The starting design is a 92-residue helical minibinder directed at Immunity protein 50 from Gilliamella apicola.

Target sequence: MYWNELDGSFLLNKVFSNPVKINEIDIFDIRIDREGATVIITFDLIDELPDNPLPKWIKGYNRCRCGINCGCVSAIKIEGISTNMPAKIKIDKNDHYNEVSINGSTIYLYLKCTHIQFMGPSVYISN

Starting binder sequence: MSKVEKKVKKVAKEILKKGFNGNLNLKVIAEVVQLVDESERDEVQKVAEEEIIEFLKENNLLEELNKTEEKAKRFLRRQFKIAWDLYFNPER

Backbone model:
């Protein structure tokens, strides 16, 4: 599965010449909004950088920030929060819901939701 | 009405016309934030929030979502904050 298959991937399609496979991420932030029944996960792509940058983007970027906005979340489990959370992400769709699974050396995250909106990409420099 | 406000209003209305699903508000936010510069964020966000809220009220959708207008506004503001940071200030 490719990030390009998610709703909201218009900018991703413009700044990457090739489809970007859903695989490894470095988790930045996990937000749970009880009133909206939403979970937003932001992360950097591991080993993937835009090769067709927007003119307004900073030159010399080495990180690519993305996110997923998960709507109508009915279940979430999180274990292993740490200050460095590289992981493999998998998204499984079926007729009734989506399952998001994130498995790393420290982090385990699982959620069920009805819709996933891709967010980003943007770029920055990390020294 | 400024040119950017007209563009934002048009995009929001087009997305909302495609029908309602549980994520319609999120789609409007993502599309609007991608269209503008950060210097325009307050104006843009105000216009988009007003269009979303008006749509929800006109179609009696606030009750279906178990939200008051005030809860819906707070939720949209939280979603916009995350979107602005992600697209323009990812280090933050």
């Amino acid at each position: 599965m490719y990030w390009n298959e998610l709703d909201g991937s218009f900018l991703l399609n413009k700044v990457f010449s090739n489809p970007v496979k859903i695989n490894e991420i470095d988790i930045f932030d996990i937000r749970i909004d009880r009133e909206g029944a939403t979970v937003i996960i932001t992360f950097d792509l591991i080993d993937e950088l835009p090769d067709n940058p927007l003119p307004k983007w900073i030159k010399g970027y080495n990180r690519c920030r993305c996110g997923i906005n998960c709507g109508c979340v009915s279940a979430i489990k999180i274990e292993g929060i740490s200050t460095n959370m590289p992981a493999k992400i998998k998204i499984d769709k079926n007729d009734h819901y989506n399952e998001v699974s994130i498995n790393g050396s420290t982090i385990y995250l699982y959620l069920k939701c009805t819709h996933i909106q891709f967010m980003g990409p943007s770029v920055y420099i990390s020294n | 009405m400024s040119k950017v406000e007209k563009k934002v209003k048009k995009v929001a209305k087009e997305i909302l016309k495609k029908g309602f699903n549980g994520n319609l508000n999120l789609k409007v936010i993502a599309e609007v934030v991608q269209l503008v510069d950060e210097s325009e964020r307050d104006e843009v966000q105000k216009v988009a929030e007003e269009e979303i809220i008006e749509f929800l009220k006109e179609n009696n959708l606030l009750e279906e979502l178990n939200k008051t207008e005030e809860k819906a506004k707070r939720f949209l503001r939280r979603q916009f904050k995350i979107a602005w940071d992600l697209y323009f200030n990812p280090e933050r």

All structures here are computed, and every binding outcome is inferred from them rather than measured.

The binder lays helix 5 across the target's strands. Along it, Phe75 and Arg78 face the target's Asp33 and Glu35 region, Ile82 rests on target Arg31 and Ile40, and Leu86 and Tyr87 meet target Met119. Binder helix 2 sits alongside, its Lys27 paired with target Asp7. Each candidate carries mutations in the binder and is compared with the baseline, the best design so far.

## Candidate 1: R74K/Q79A

In helix 5, Arg74 grazes target Glu35 and Gln79 hydrogen-bonds to target Asn69. On the matter of R74K/Q79A, predicted binding suffers. Neither new residue holds a steady contact, and binder Arg78 loses its salt bridge to Glu35, although binder Lys67 gains one. The shorter side chains may leave this face less well supported, but their effects cannot be separated.

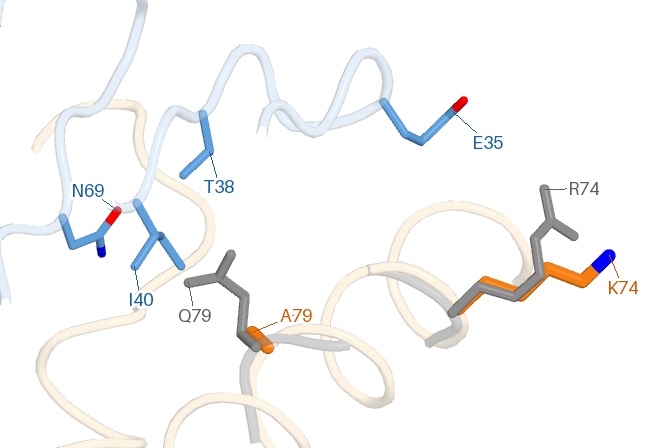
R74K and Q79A near target Glu35, Thr38, Ile40 and Asn69, with old side chains gray, new ones orange and target residues blue. These views use one predicted model apiece and draw its polar contacts as dashes; only those that persist from model to model count as bonds in the text.

## Candidate 2: E91A/R92G

In the binder's tail, Glu91 lies against target Tyr124 and Arg92 brushes target Phe28. For this variant, we'd expect binding on par with the baseline's. Ala91 still meets Tyr124, while Gly92 has no lasting contact. The tail's charges appear dispensable.

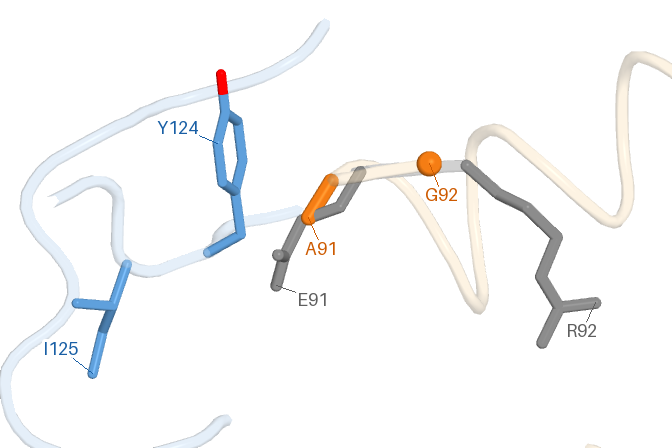
E91A and R92G beside target Tyr124 and Ile125.

## Candidate 3: N23Y/L26Y

Loop residue Asn23 contacts target His115, and Leu26 in helix 2 contacts target Asn69. The predicted effect of N23Y/L26Y on binding is neutral. Tyr23 finds no stable partner, Tyr26 reaches target Gln117 and Met119, and binder Lys27 loses its salt bridge. Gains and losses may simply cancel.

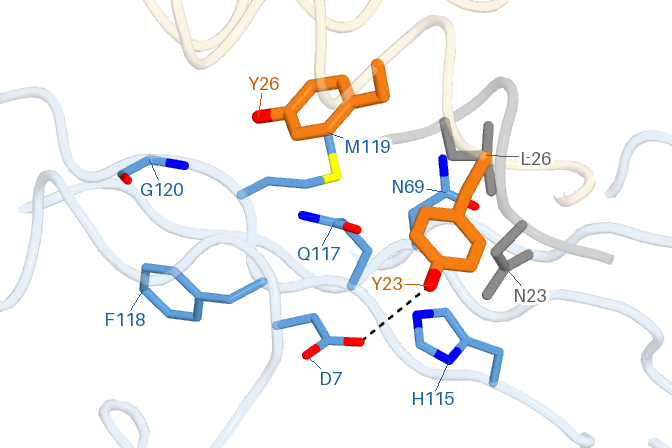
N23Y and L26Y with target Asp7, Asn69, His115, Gln117 and Met119.

## Candidate 4: F75Y/R78I

In helix 5, Phe75 covers target Asp33, Gly36 and Thr38, while Arg78 forms salt bridges with target Asp33 and Glu35. It would seem that F75Y/R78I leaves predicted affinity far lower. Tyr75 shifts toward Glu35 and Gly36, Ile78 touches Asp33 without balancing its charge, and the binder's Lys27 salt bridge also goes. A hydrocarbon replacing a cation beside acidic residues is a likely cost, though the tyrosine may contribute.

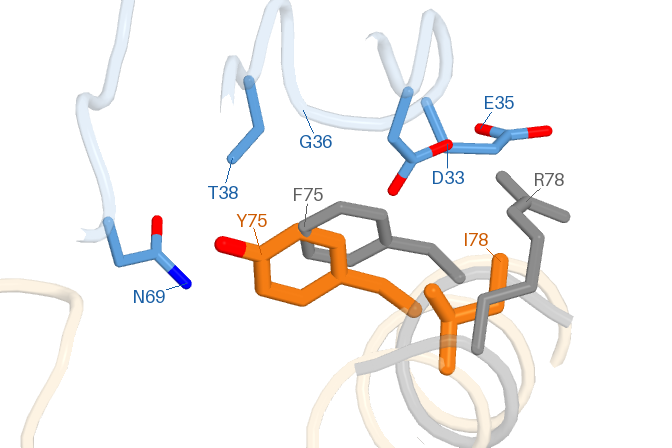
F75Y and R78I facing target Asp33, Glu35, Gly36 and Thr38.

## Candidate 5: K71R/A83V

Also in helix 5, Lys71 leans on target Glu35 and Ala83 just reaches target Met119. Introduced into this binder, K71R/A83V is a neutral change for predicted binding. Arg71 forms a salt bridge with Glu35 but also approaches target Arg34, so repulsion may offset attraction. Val83 remains a marginal contact, and binder Gln79 gives up its hydrogen bond to target Asn69.

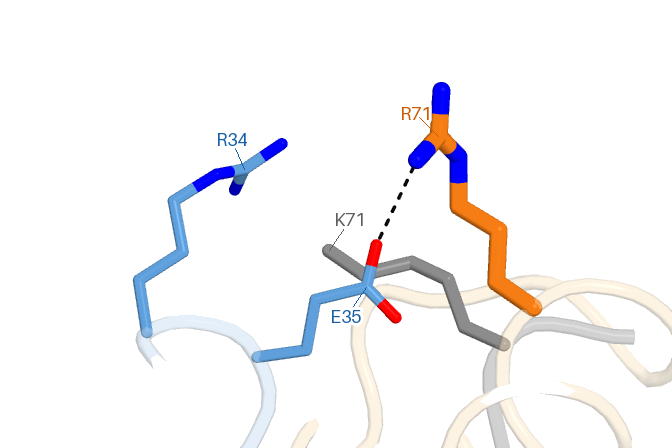
K71R next to target Arg34 and Glu35.

## Candidate 6: N23V/K67M

Both positions lie in loops: Asn23 meets target His115, and Lys67 hydrogen-bonds to the backbone of target Glu35. With N23V/K67M, modelled binding is unaffected. Val23 settles against target Gly71, and Met67 only skims Glu35 and Gly36. Neither original contact seems essential.

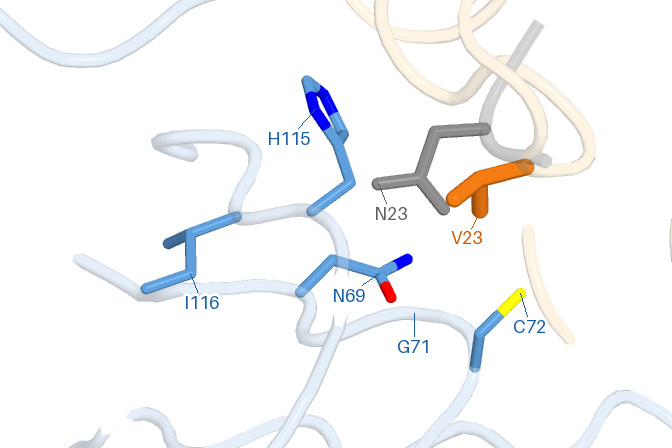
N23V among target Asn69, Gly71, Cys72, His115 and Ile116.

## Candidate 7: K67I/L86K

Lys67 again starts with its bond to the target's Glu35 backbone. Leu86, in helix 5, rests on target Met119 and makes a backbone hydrogen bond with target Ser122. For the K67I/L86K variant, we'd expect binding far weaker than the baseline's. The prediction yields no reliable placement, so new contacts cannot be read. Since methionine is tolerated at 67, suspicion falls on burying a lysine charge at 86, although isoleucine at 67 is not tested alone.

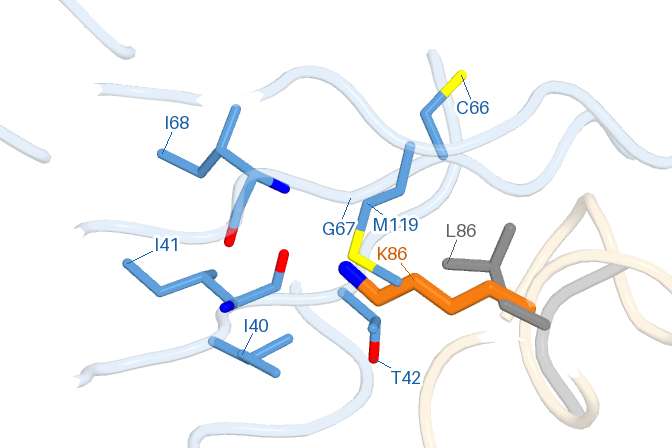
L86K laid onto the earlier design's pose, near target Ile40, Thr42, Cys66 and Met119.

## Candidate 8: G22E/Q34S

Loop residue Gly22 lightly touches target Cys72, and Gln34 in helix 2 skirts target Gly8, Phe10 and Leu11. The computed effect of G22E/Q34S is neutral for binding. Glu22 now lies against Cys72 and Ser34 against Phe10. Binder Val36 gains a backbone hydrogen bond to target Lys56 while binder Lys67 loses its own bond, plausibly an even trade.

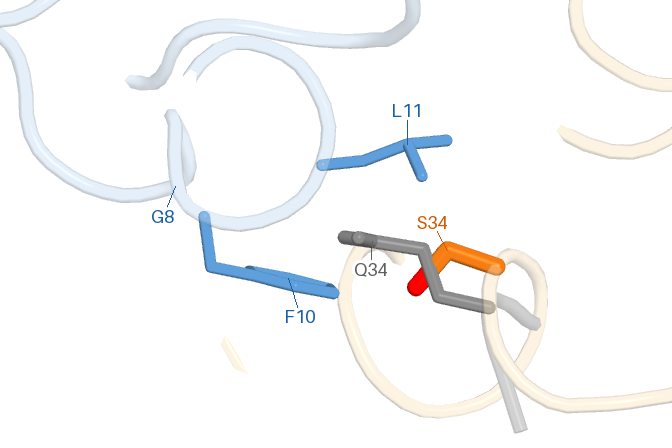
Q34S near target Gly8, Phe10 and Leu11.

## Candidate 9: N25E/A30N

In helix 2, Asn25 has no consistent target contact and Ala30 only grazes target Gln117. It would seem that N25E/A30N leaves predicted affinity higher, and this becomes the baseline. Glu25 stays out of contact, but Asn30 fits against Gln117 and hydrogen-bonds to the backbone of target Phe118. Binder Lys27 and Gln79 also gain hydrogen bonds, to target Gln117 and Thr38 respectively. An amide can satisfy exposed strand backbone as alanine cannot, which makes Asn30 the likelier contributor, though the mutations arrive together.

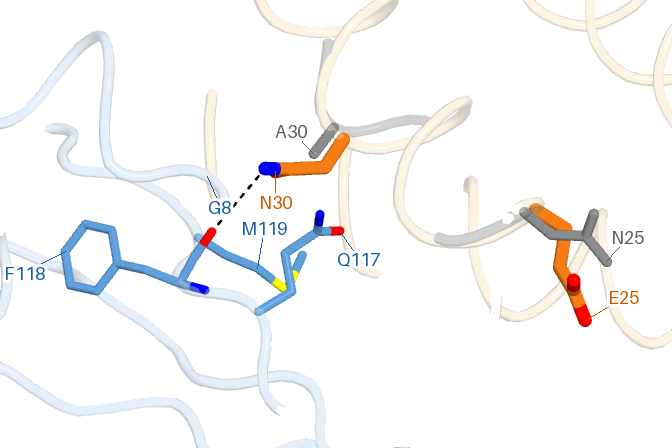
N25E and A30N with target Gly8, Gln117, Phe118 and Met119.

## Candidate 10: L26I/F88I

In this baseline, Leu26 of helix 2 sits loosely by target Thr38, Asn69 and Gln117, and Phe88 of helix 5 brushes target Lys56. Introduced into this binder, L26I/F88I is a predicted setback for binding. Ile26 presses more firmly on Asn69 and Gln117, and Ile88 loses touch. Binder Asn30 loses its hold on Gln117 and Phe118, and binder Gln79 its bond to Thr38. The branched isoleucine at 26 may displace its neighbours, though position 88 could also matter.

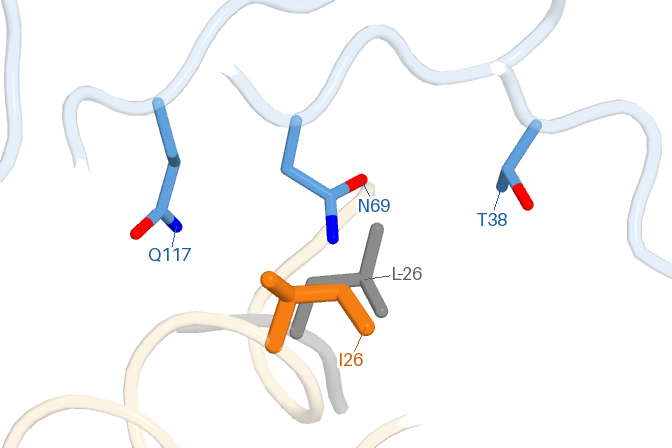
L26I beside target Thr38, Asn69 and Gln117.

## Candidate 11: A83M/R92F

Ala83 in helix 5 is at the fringe of target Met119, and the terminal Arg92 at the fringe of target Phe28. On the matter of A83M/R92F, computed binding suffers. Met83 makes fuller contact with Met119 and Phe92 stays marginal, but binder Gln79 loses its bonds to target Thr38 and Asn69. The longer side chain at 83 may disturb how the helix seats.

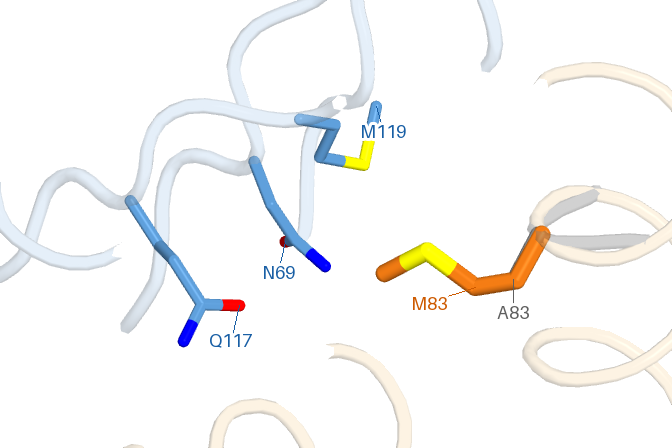
A83M near target Asn69, Gln117 and Met119.

## Candidate 12: Q79I/A83W

Gln79 hydrogen-bonds to target Thr38 and Asn69, and one helical turn away Ala83 skims target Met119. For the Q79I/A83W variant, we'd expect weaker binding than the baseline's. Ile79 only brushes target Ile40 and Asn69, while Trp83 spreads over target Asn69, Phe118 and Met119. Binder Lys27 loses its backbone bond to target Gln117. Crowding at 83 would fit the methionine result, but the lost polar bonds are another possibility.

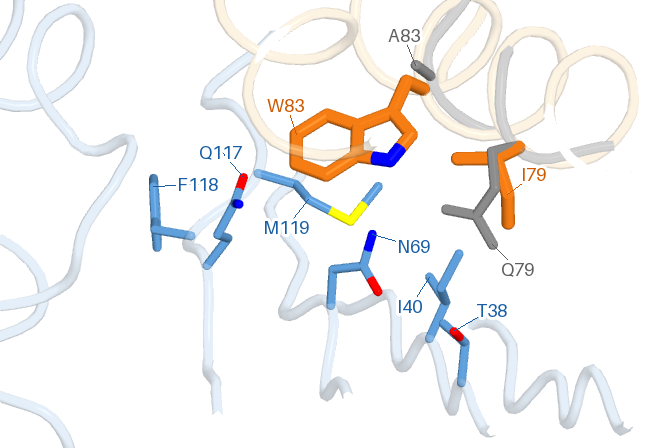
Q79I and A83W with target Thr38, Ile40, Asn69, Phe118 and Met119.

## Candidate 13: N21K/Q79I

Loop residue Asn21 lies just within reach of target His115, and Gln79 bonds to target Thr38 and Asn69. The predicted effect of N21K/Q79I is favorable for binding, so it joins N25E/A30N in the baseline. Lys21 only grazes target Thr114 and His115, and Ile79 has no steady contact, so direct contacts do not explain the gain. A slight reseating may, since binder Asn23 now bonds to Thr38 and binder Leu26 reaches target Ile40. The Gln79 bonds are evidently dispensable, which points toward Trp83 as the burden in candidate 12.

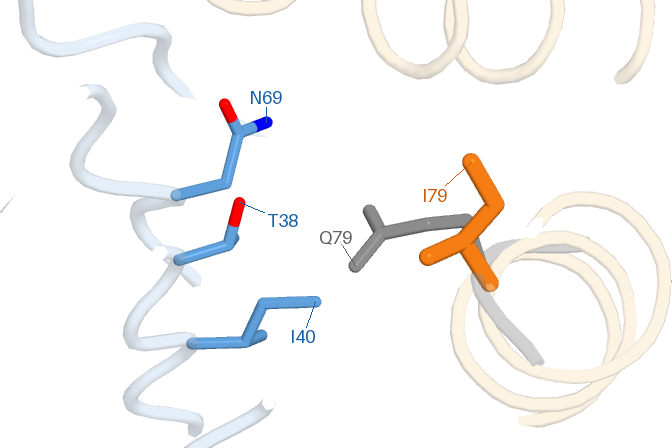
Q79I opposite target Thr38, Ile40 and Asn69.

## Candidate 14: F20Y/F75L

Loop residue Phe20 touches target Asp7, His115 and Gln117 faintly, while Phe75 in helix 5 covers target Asp33 and Gly36. It would seem that F20Y/F75L leaves expected affinity lower. Tyr20 gains a hydrogen bond to Asp7, but Leu75 retains only Gly36. Leucine probably covers this surface less well than a flat ring.

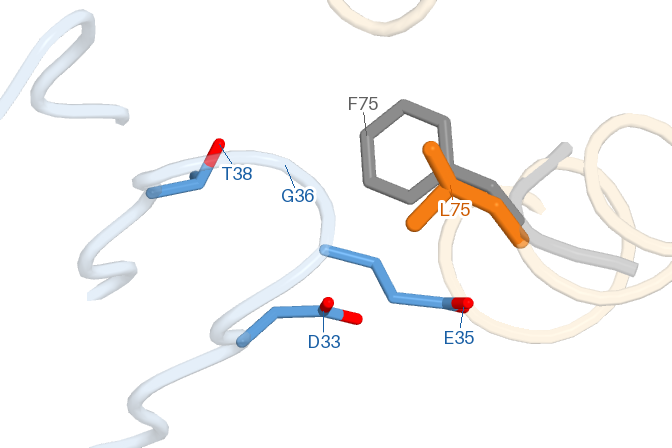
F75L by target Asp33, Glu35, Gly36 and Thr38.

## Candidate 15: R78Y/Y87R

In helix 5, Arg78 pairs with target Asp33 and Glu35. Tyr87 rests on target Leu11 and Gly120 and hydrogen-bonds to the latter's backbone. Introduced into this binder, R78Y/Y87R is a large setback for predicted binding. Tyr78 contacts Asp33 without a salt bridge, and Arg87 merely brushes target Ser122. Binder Asn23 and Asn30 lose their hydrogen bonds too. Removing charge pairing and aromatic packing together probably loosens the whole interface.

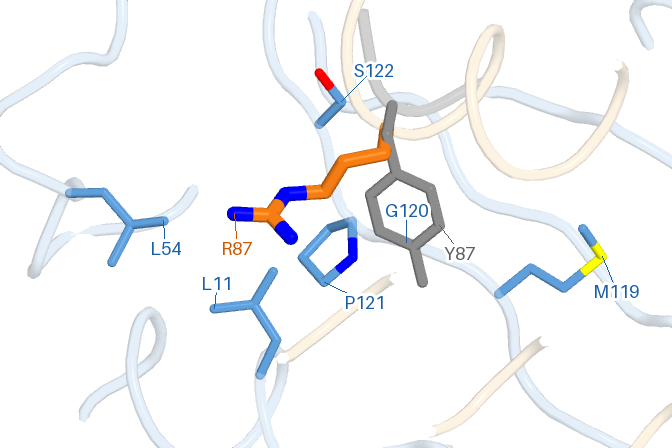
Y87R near target Leu11, Met119, Gly120 and Ser122.

## Candidate 16: N23L/L86F

Loop residue Asn23 bonds to target Thr38. Leu86 in helix 5 nestles against target Thr42 and Met119, with a backbone bond to target Ser122. With N23L/L86F, modelled binding suffers. Leu23 spreads across target Asn69, Gly71 and His115 through Gln117, while Phe86 keeps the leucine's contacts and adds target Arg65, Cys66 and Gly120. Yet binder Asn30 lets go of target Gln117 and Phe118, and binder Leu26 of target Ile40. The added bulk may shift helix 2, so broader contact need not mean better fit.

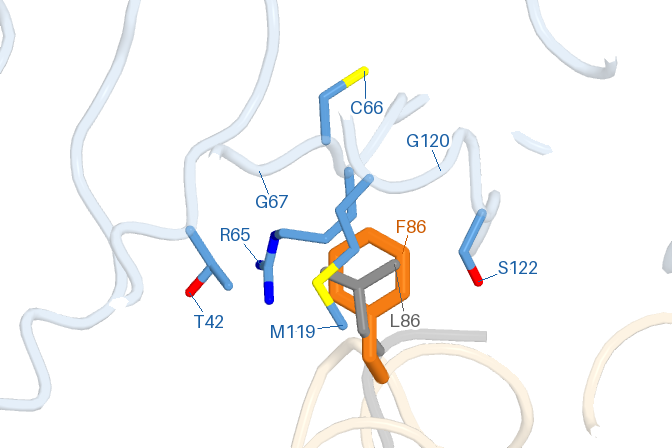
L86F among target Thr42, Arg65, Cys66, Met119, Gly120 and Ser122.

## The final design

Candidate 13 is the best overall, carrying N21K/N25E/A30N/Q79I. It is predicted to bind better than the starting design, with a confidently modelled interface.

Final binder sequence: MSKVEKKVKKVAKEILKKGFKGNLELKVINEVVQLVDESERDEVQKVAEEEIIEFLKENNLLEELNKTEEKAKRFLRRIFKIAWDLYFNPER

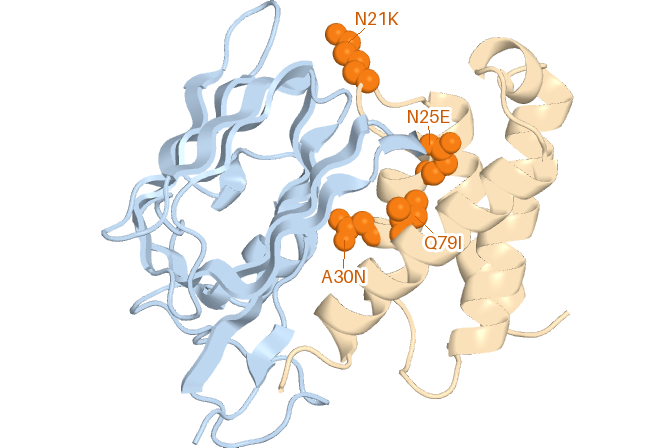
The whole final complex, with the target pale blue, the binder pale orange and side chains that differ from the start as orange spheres.

## What the target wants

Because mutations come in pairs, single-position preferences remain inferences. The predictions favor an interface carried by binder helix 5: arginine at 78 for target Asp33 and Glu35, phenylalanine at 75 over target Gly36, leucine at 86 against target Thr42 and Met119, and tyrosine at 87 by target Leu11 and Gly120. Binder Ile82 contacts target Arg31 and Ile40 but is never varied. In helix 2, the predictions favor leucine at 26 and an asparagine at 30 that bonds to the target's Phe118 backbone.

Binder positions 67, 71, 91 and 92 tolerate some change, and 79 need not be polar. The predictions argue against removing the charge at 78, placing a charge at 86 or 87, putting large side chains at 83, and adding bulk that costs Asn30 its backbone bond.